The target is arsenate reductase.

Target sequence: MGRFFCQHAGMTGPQIQIFGTKKSTATRAAERFFKERGVKVHFVDVSAKPMSKGELTRFVQKFGVNALLDTEGKAYERANLAYLRTTEDSVVAKMLDDPALLRLPLVRGGKVLSVGEDQEAWGKMLE

Starting nanobody, numbered sequentially along its chain: QVQLVESGGGMVQPGGSLRLSCAASGFTPRYYEMSWVRRAPGKGPEWVSTITTKGGTTSYADSVKGRFTISRDNAKNTLYLQMNSLKPEDTALYYCATGGPLLVGGFHHWGQGTQVTVSS

Predicted structure:
């Protein structure tokens, strides 16, 4: 047997990834929820680095674009998307260009995804 | 298997009240804006009311403002429409739907509807 065990360090904890901003109250709630439970998270500040299309597409495929839009936010109001003839691809492109359109945080824990503040979903990520 | 099931319809006299419910299953309704839409005999669909995901914002068609109240209970995956001061012109099949008139693509999933009849 010549292979090295990739279980080195044994430190691959739960793979929780949080896409959000420091200004977002809901994002801070997600960070606090996992921190209080001793769970490390990989935080991605979408205002500093946009999500990749692949990363965002996972949420779009599960929930659709309308679940990801912060329809109560000023960015959505200014974008006027309901009055424009748009495609899903066009909406995705706008979300990548302006993360203020997103209902943050977007959270991934393994195969479980969530949108916005959703402690029930965050709990399921730990099960 | 997304499912929306409306209930609470019936016959009522003018001036009466009804409360409609919509039970959602097969998806996570708290992530979606939800609406009531109605179809009166011989007419096309008419948007009635929309509520945002957390219930912070509601909107209403002018014809029902002040008489109807939309609400939601996300813990029970249920949408409600309280209808007061009902008029004969409110007679219609009332549908629960995901989406709203100001969302991209409008309305998506629909229920089968519950009949409301307002007559003397």
């Amino acid at each position: 047997m010549g292979r090295f065990f990739c279980q080195h360090a044994g430190m691959t904890g739960p793979q929780i990834q949080i896409f959000g901003t420091k200004k977002s109250t809901a994002t801070r709630a997600a960070e606090r929820f996992f921190k209080e439970r001793g769970v490390k998270v990989h935080f991605v500040d979408v205002s500093a680095k946009p999500m990749s299309k692949g990363e965002l597409t996972r949420f779009v495929q599960k929930f659709g674009v309308n679940a990801l839009l912060d329809t109560e936010g000023k960015a959505y109001e200014r974008a006027n998307l309901a009055y424009l003839r748009t495609t899903e691809d066009s909406v995705v492109a706008k979300m990548l260009d302006d993360p203020a359109l997103l209902r943050l945080p977007l959270v991934r824990g393994g195969k479980v995804l969530s949108v916005g503040e959703d402690q029930e979903a965050w709990g399921k990520m730990l099960e | 298997q997304v499912q929306l099931v409306e209930s609470g319809g019936g016959m009522v006299q003018p001036g009466g009240s009804l409360r409609l419910s919509c039970a959602a299953s097969g998806f996570t309704p708290r992530y979606y804006e939800m609406s009531w839409v109605r179809r009166a005999p011989g007419k096309g669909p008419e948007w009635v009311s929309t509520i945002t995901t957390k219930g912070g914002t509601t909107s209403y068609a002018d014809s029902v403002k002040g008489r109807f109240t939309i609400s939601r209970d996300n813990a029970k995956n249920t949408l409600y429409l309280q209808m007061n001061s009902l008029k004969p012109e409110d007679t219609a099949l009332y549908y629960c739907a995901t989406g709203g008139p100001l969302l991209v693509g409008g309305f998506h999933h629909w229920g089968q509807g519950t009949q409301v009849t307002v007559s003397s």

All structures and binding outcomes described here are computed predictions, not measurements.

## Mutant 1

The edit is tyrosine 32 to valine in the binder's CDR1. Tyr32 hydrogen-bonds to the backbone of target Phe63 and rests against Ala67. The mutant ranks worse than the starting design, which remains the incumbent. No reliable pose emerges; valine probably cannot reach what the ring and hydroxyl do.

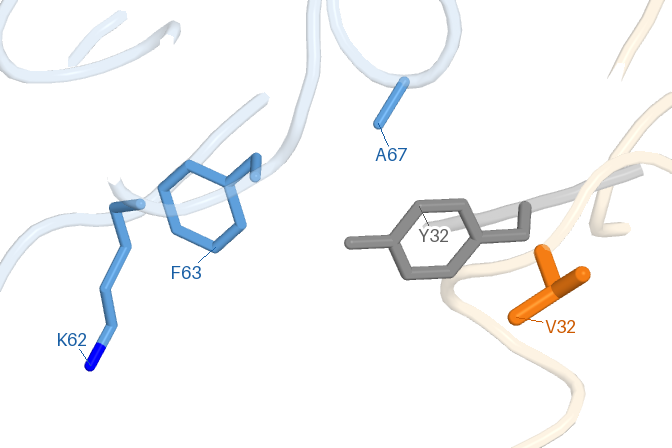
Tyrosine 32 to valine, with the old side chain gray, the new one orange and target Lys62, Phe63 and Ala67 blue. Only one of the repeated predictions is pictured each time, with dashes for its possible hydrogen bonds; the description keeps to bonds found in a majority of the models.

## Mutant 2

In CDR3, leucine 102 to valine shortens a residue that touches target Tyr83 and hydrogen-bonds through its backbone to Tyr76. The result is a predicted loss. The pose is uncertain, and a short, β-branched side chain may fit this loop poorly.

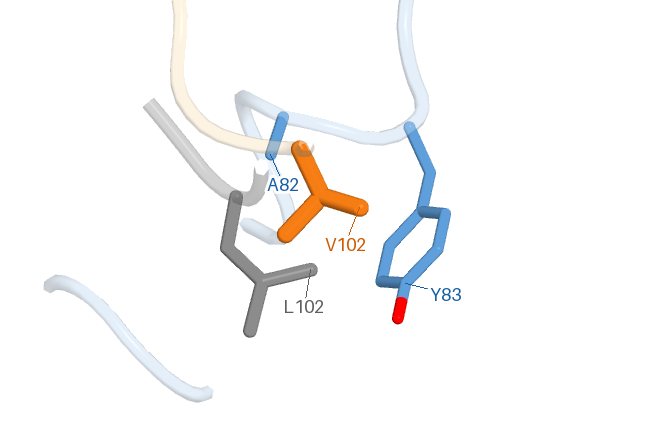
Leucine 102 to valine, superimposed on the incumbent's pose, near target Ala82 and Tyr83.

## Mutant 3

Leucine 102 to arginine replaces the same neighbour of target Tyr76 and Tyr83. This mutant outperforms in silico and becomes the incumbent. Arg102 keeps the backbone bond but loses the Tyr83 contact, so the contacts do not explain the gain.

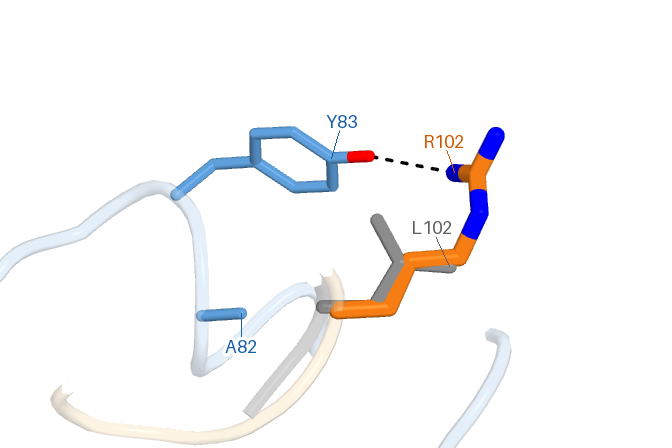
Leucine 102 to arginine near target Ala82 and Tyr83.

## Mutant 4

Tyrosine 31 to methionine removes a CDR1 ring lying against target Phe63, Val115 and Asp118. Tyr31 also hydrogen-bonds to Asp118 and, through its backbone, to target Arg103. A large predicted loss follows. The model finds no dependable pose, perhaps because methionine supplies neither ring nor hydroxyl.

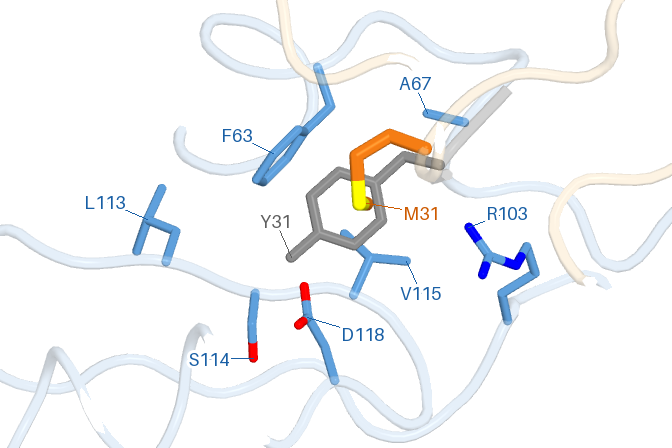
Tyrosine 31 to methionine near target Phe63, Val115 and Asp118.

## Mutant 5

Tyrosine 31 to tryptophan enlarges the binder ring that meets target Phe63, Val115 and Asp118. The mutant ranks far worse. Its placement is unresolved, and aromatic character alone appears insufficient here.

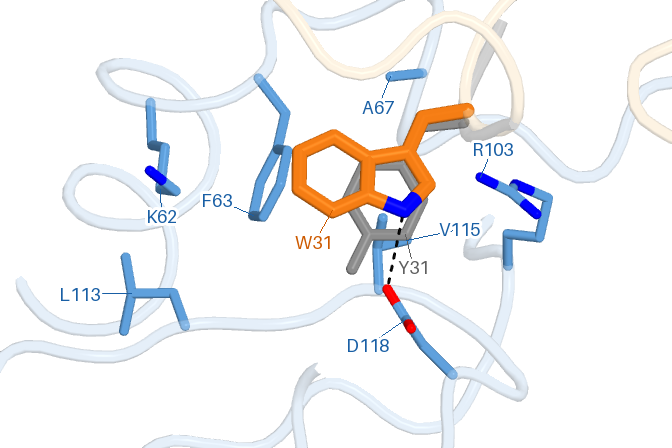
Tyrosine 31 to tryptophan near target Phe63, Val115 and Asp118.

## Mutant 6

Arginine 102 to tryptophan alters the binder residue whose backbone bonds to target Tyr76. The modelled interaction gets much weaker. With no trustworthy pose, both rigid bulk and lost charge are possible causes.

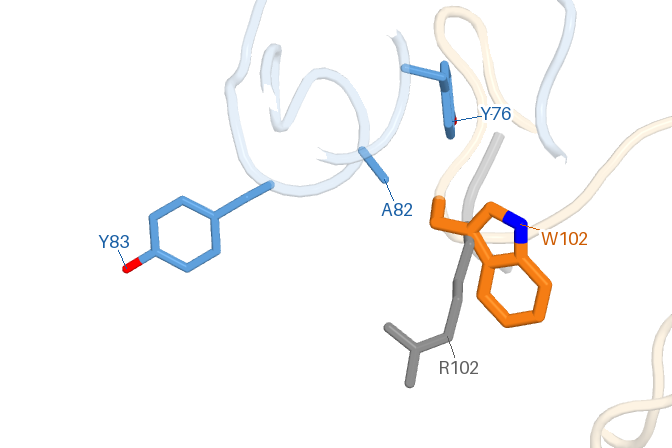
Arginine 102 to tryptophan near target Tyr76, Ala82 and Tyr83.

## Mutant 7

Arginine 102 to tyrosine puts a smaller, polar ring at that backbone link to target Tyr76. It underperforms heavily in silico. The pose is again unsettled, and a hydroxyl seems not to make a ring acceptable here.

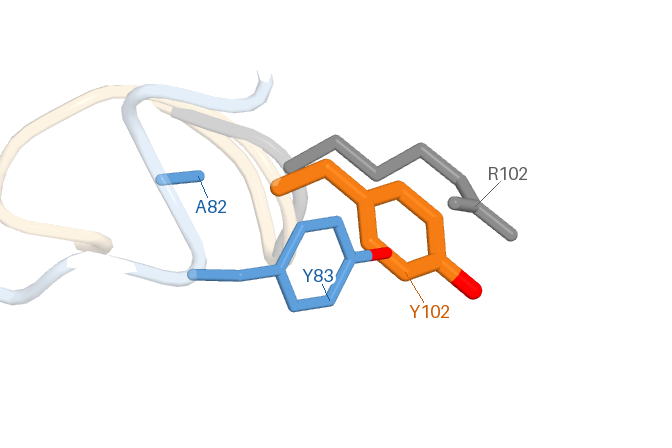
Arginine 102 to tyrosine, superimposed on the incumbent's pose, near target Ala82 and Tyr83.

## Mutant 8

Tyrosine 31 to asparagine exchanges the binder ring against target Phe63, Val115 and Asp118 for a small amide. This ranks worse. No clear binding mode results; asparagine can hydrogen-bond but probably lacks tyrosine's reach and packing surface.

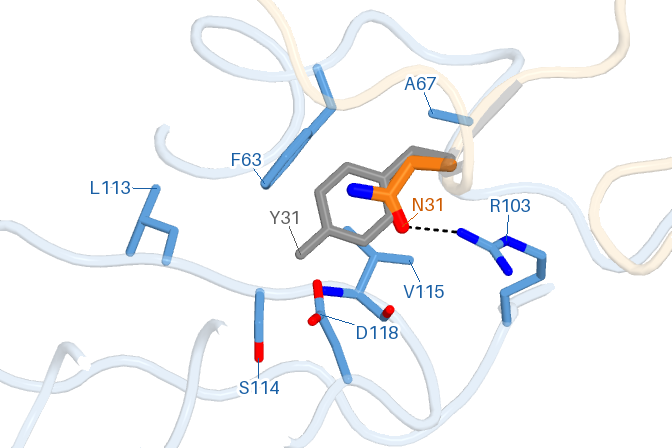
Tyrosine 31 to asparagine near target Phe63, Val115 and Asp118.

## Mutant 9

Tyrosine 31 to glutamine places a longer amide where the binder hydrogen-bonds to target Asp118. The predicted loss is large. The complex is poorly defined, and extra length apparently cannot substitute for the ring.

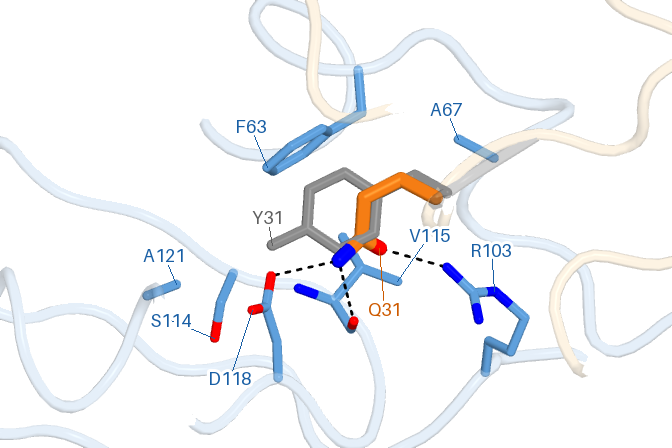
Tyrosine 31 to glutamine near target Phe63, Val115 and Asp118.

## Mutant 10

Tyrosine 31 to phenylalanine keeps the binder ring that touches target Phe63, Val115 and Asp118, removing only its hydroxyl. The mutant ranks far worse. Although no reliable pose is available, this minimal change suggests that the hydroxyl's bond to Asp118 matters greatly.

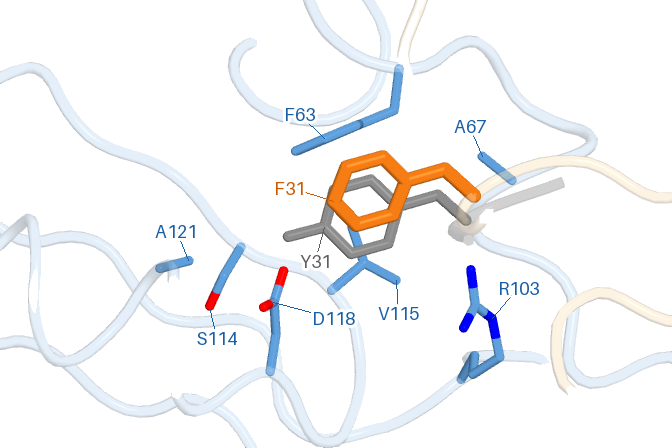
Tyrosine 31 to phenylalanine near target Phe63, Val115 and Asp118.

## Mutant 11

Arginine 30 to methionine neutralizes a CDR1 residue that forms salt bridges with target Asp118 and Glu120. The ranking is essentially unchanged, and the incumbent keeps Arg30. Met30 lies against Asp118, while binder Tyr32 loses its packing against target Phe63. The salt bridges may contribute little net benefit, as is common near solvent.

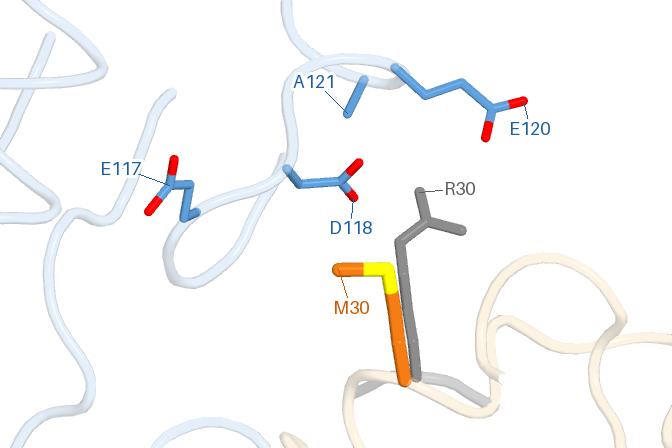
Arginine 30 to methionine near target Asp118 and Glu120.

## Mutant 12

Glycine 56 to arginine adds a side chain at a CDR2 position with no persistent target contact. The modelled interaction gets stronger, and the edit is carried forward. Arg56 only grazes target Glu72, so longer-range attraction to this acidic patch is a plausible reason.

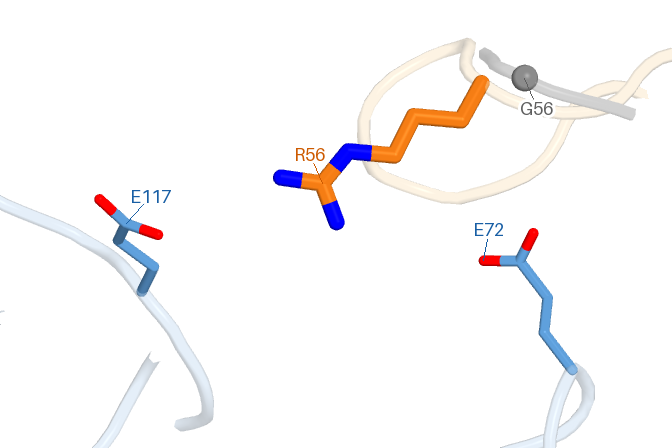
Glycine 56 to arginine near target Glu72 and Glu117.

## Mutant 13

Histidine 108 to glutamine changes a CDR3 residue hydrogen-bonded to target Asn66. The mutant ranks better and takes over as incumbent. Gln108 makes only marginal contact with Asn66, which leaves the improvement unexplained.

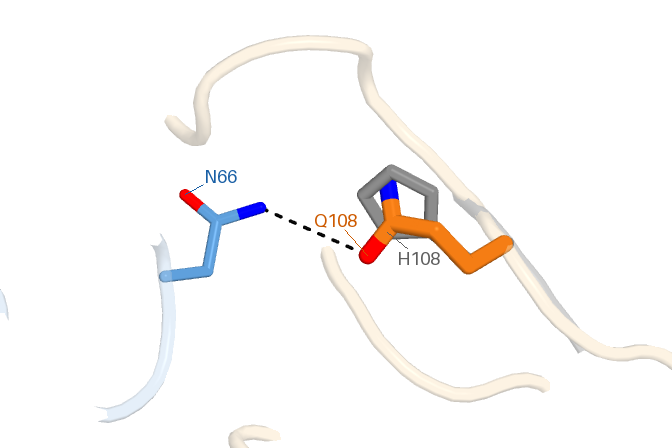
Histidine 108 to glutamine near target Asn66.

## Mutant 14

Glutamate 33 to arginine reverses the charge of a CDR1 residue hydrogen-bonded to target Thr71. It underperforms the incumbent by a wide margin in silico. The binder cannot be placed with confidence; arginine may forfeit that bond and repel nearby target Arg103.

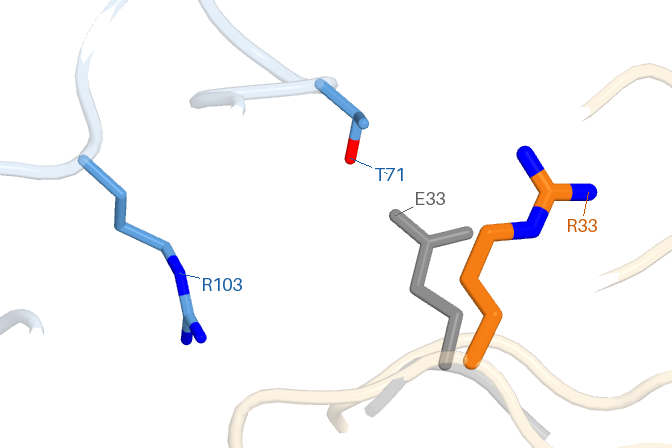
Glutamate 33 to arginine near target Thr71 and Arg103.

## Mutant 15

Valine 104 to glycine strips the side chain from a CDR3 residue that nestles against target Leu81 and Val91 and bonds through its backbone to Asn66. A predicted loss results. Gly104 holds no lasting contact, and binder Arg30 loses its packing against target Glu120. Lost hydrophobic burial and a looser loop are likely causes.

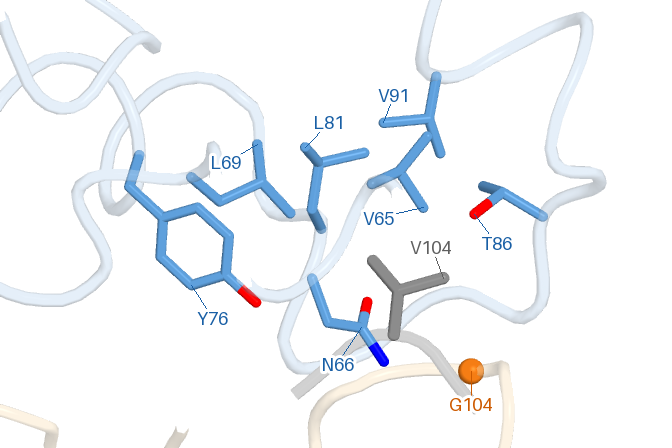
Valine 104 to glycine near target Asn66, Leu81 and Val91.

## Mutant 16

Arginine 102 to leucine restores the binder's starting residue. In the current incumbent, Arg102 forms a salt bridge with target Glu77 alongside its backbone bond to Tyr76. The modelled interaction becomes far weaker.

Leu102 touches target Tyr83 but makes neither polar contact. Binder Arg30 loses packing against target Asp118 and Glu120, as does binder Leu103 against target Asn66, although binder Tyr31 gains a hydrogen bond to the backbone of target Val115. A preference for a long, positive side chain near Glu77 would fit every variant at position 102.

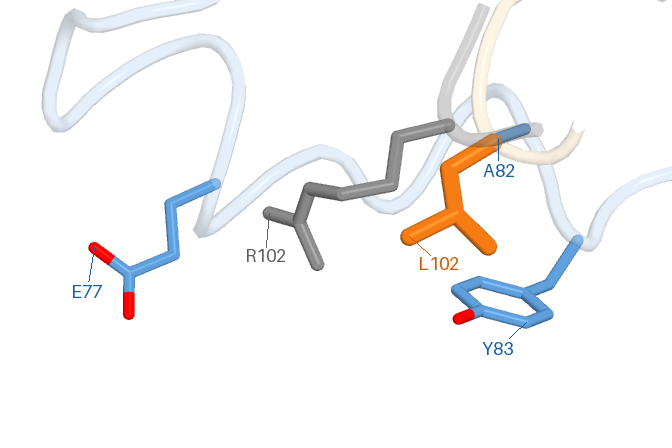
Arginine 102 to leucine near target Glu77, Ala82 and Tyr83.

## Mutant 17

Valine 104 to isoleucine adds a carbon to the binder side chain touching target Leu81 and Val91. The mutant ranks about level with the incumbent, so Val104 stays. Ile104 preserves that packing and the backbone bond to target Asn66, suggesting that either branched hydrophobic residue suffices.

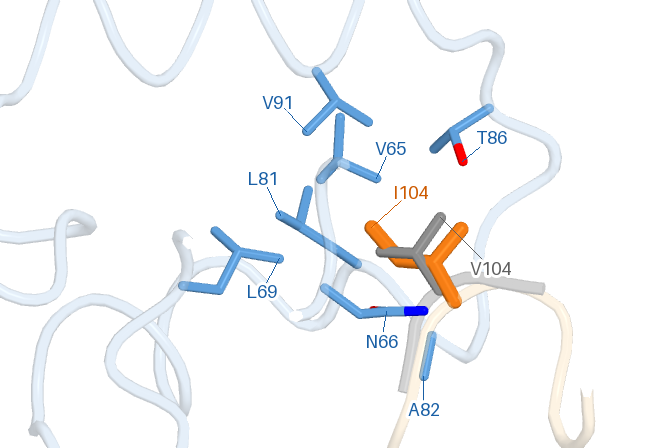
Valine 104 to isoleucine near target Asn66, Leu81 and Val91.

## Mutant 18

Proline 29 to phenylalanine changes a CDR1 residue with no stable target contact. The outcome is a predicted gain, and the edit is kept. Phe29 makes no stable contact either, but binder Tyr31 gains a hydrogen bond to the backbone of target Val115, while binder Arg30 loses packing against target Glu120. The benefit is probably indirect, through a change in loop shape.

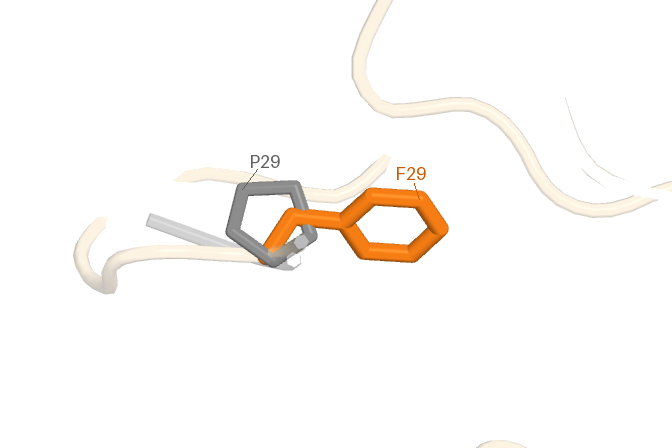
Proline 29 to phenylalanine, with no target residue near enough to draw.

## Final design and the target's preferences

Mutant 18 is the best design overall, ranking far better than the start with a confidently predicted interface. It carries proline 29 to phenylalanine, glycine 56 to arginine, leucine 102 to arginine and histidine 108 to glutamine.

Final sequence: QVQLVESGGGMVQPGGSLRLSCAASGFTFRYYEMSWVRRAPGKGPEWVSTITTKGRTTSYADSVKGRFTISRDNAKNTLYLQMNSLKPEDTALYYCATGGPRLVGGFQHWGQGTQVTVSS

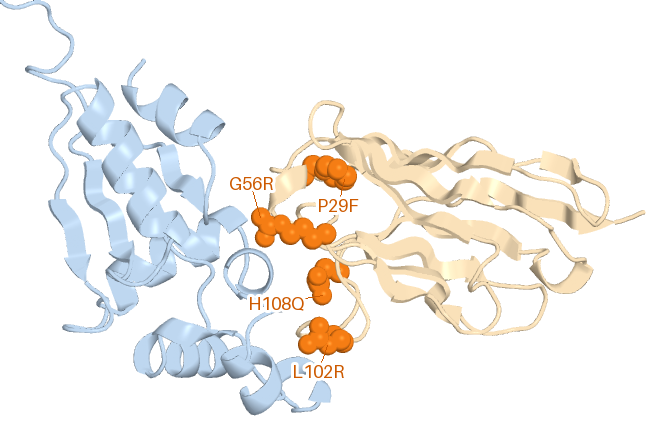
The final complex, with the target pale blue, the binder pale orange and side chains that differ from the start as orange spheres.

In the binder's CDR1, the predictions favor side chains that both pack and hydrogen-bond. Tyr31, against target Phe63, Val115 and Asp118, outranks every replacement tried, even phenylalanine. Binder Tyr32 at target Phe63 and binder Glu33 at target Thr71 also appear important, though each is compared with only one alternative.

In CDR3, they favor long, positive arginine at 102, although its salt bridge to target Glu77 is absent from the final model. Position 104 suits valine or isoleucine, facing target Leu81. Binder Phe29, Arg56 and Gln108 help with little or no direct contact, and position 30 tolerates methionine.

The predictions argue against replacing Tyr31, shrinking Tyr32 to valine, reversing the charge at 33, placing valine, leucine, tyrosine or tryptophan at 102, and removing the side chain at 104.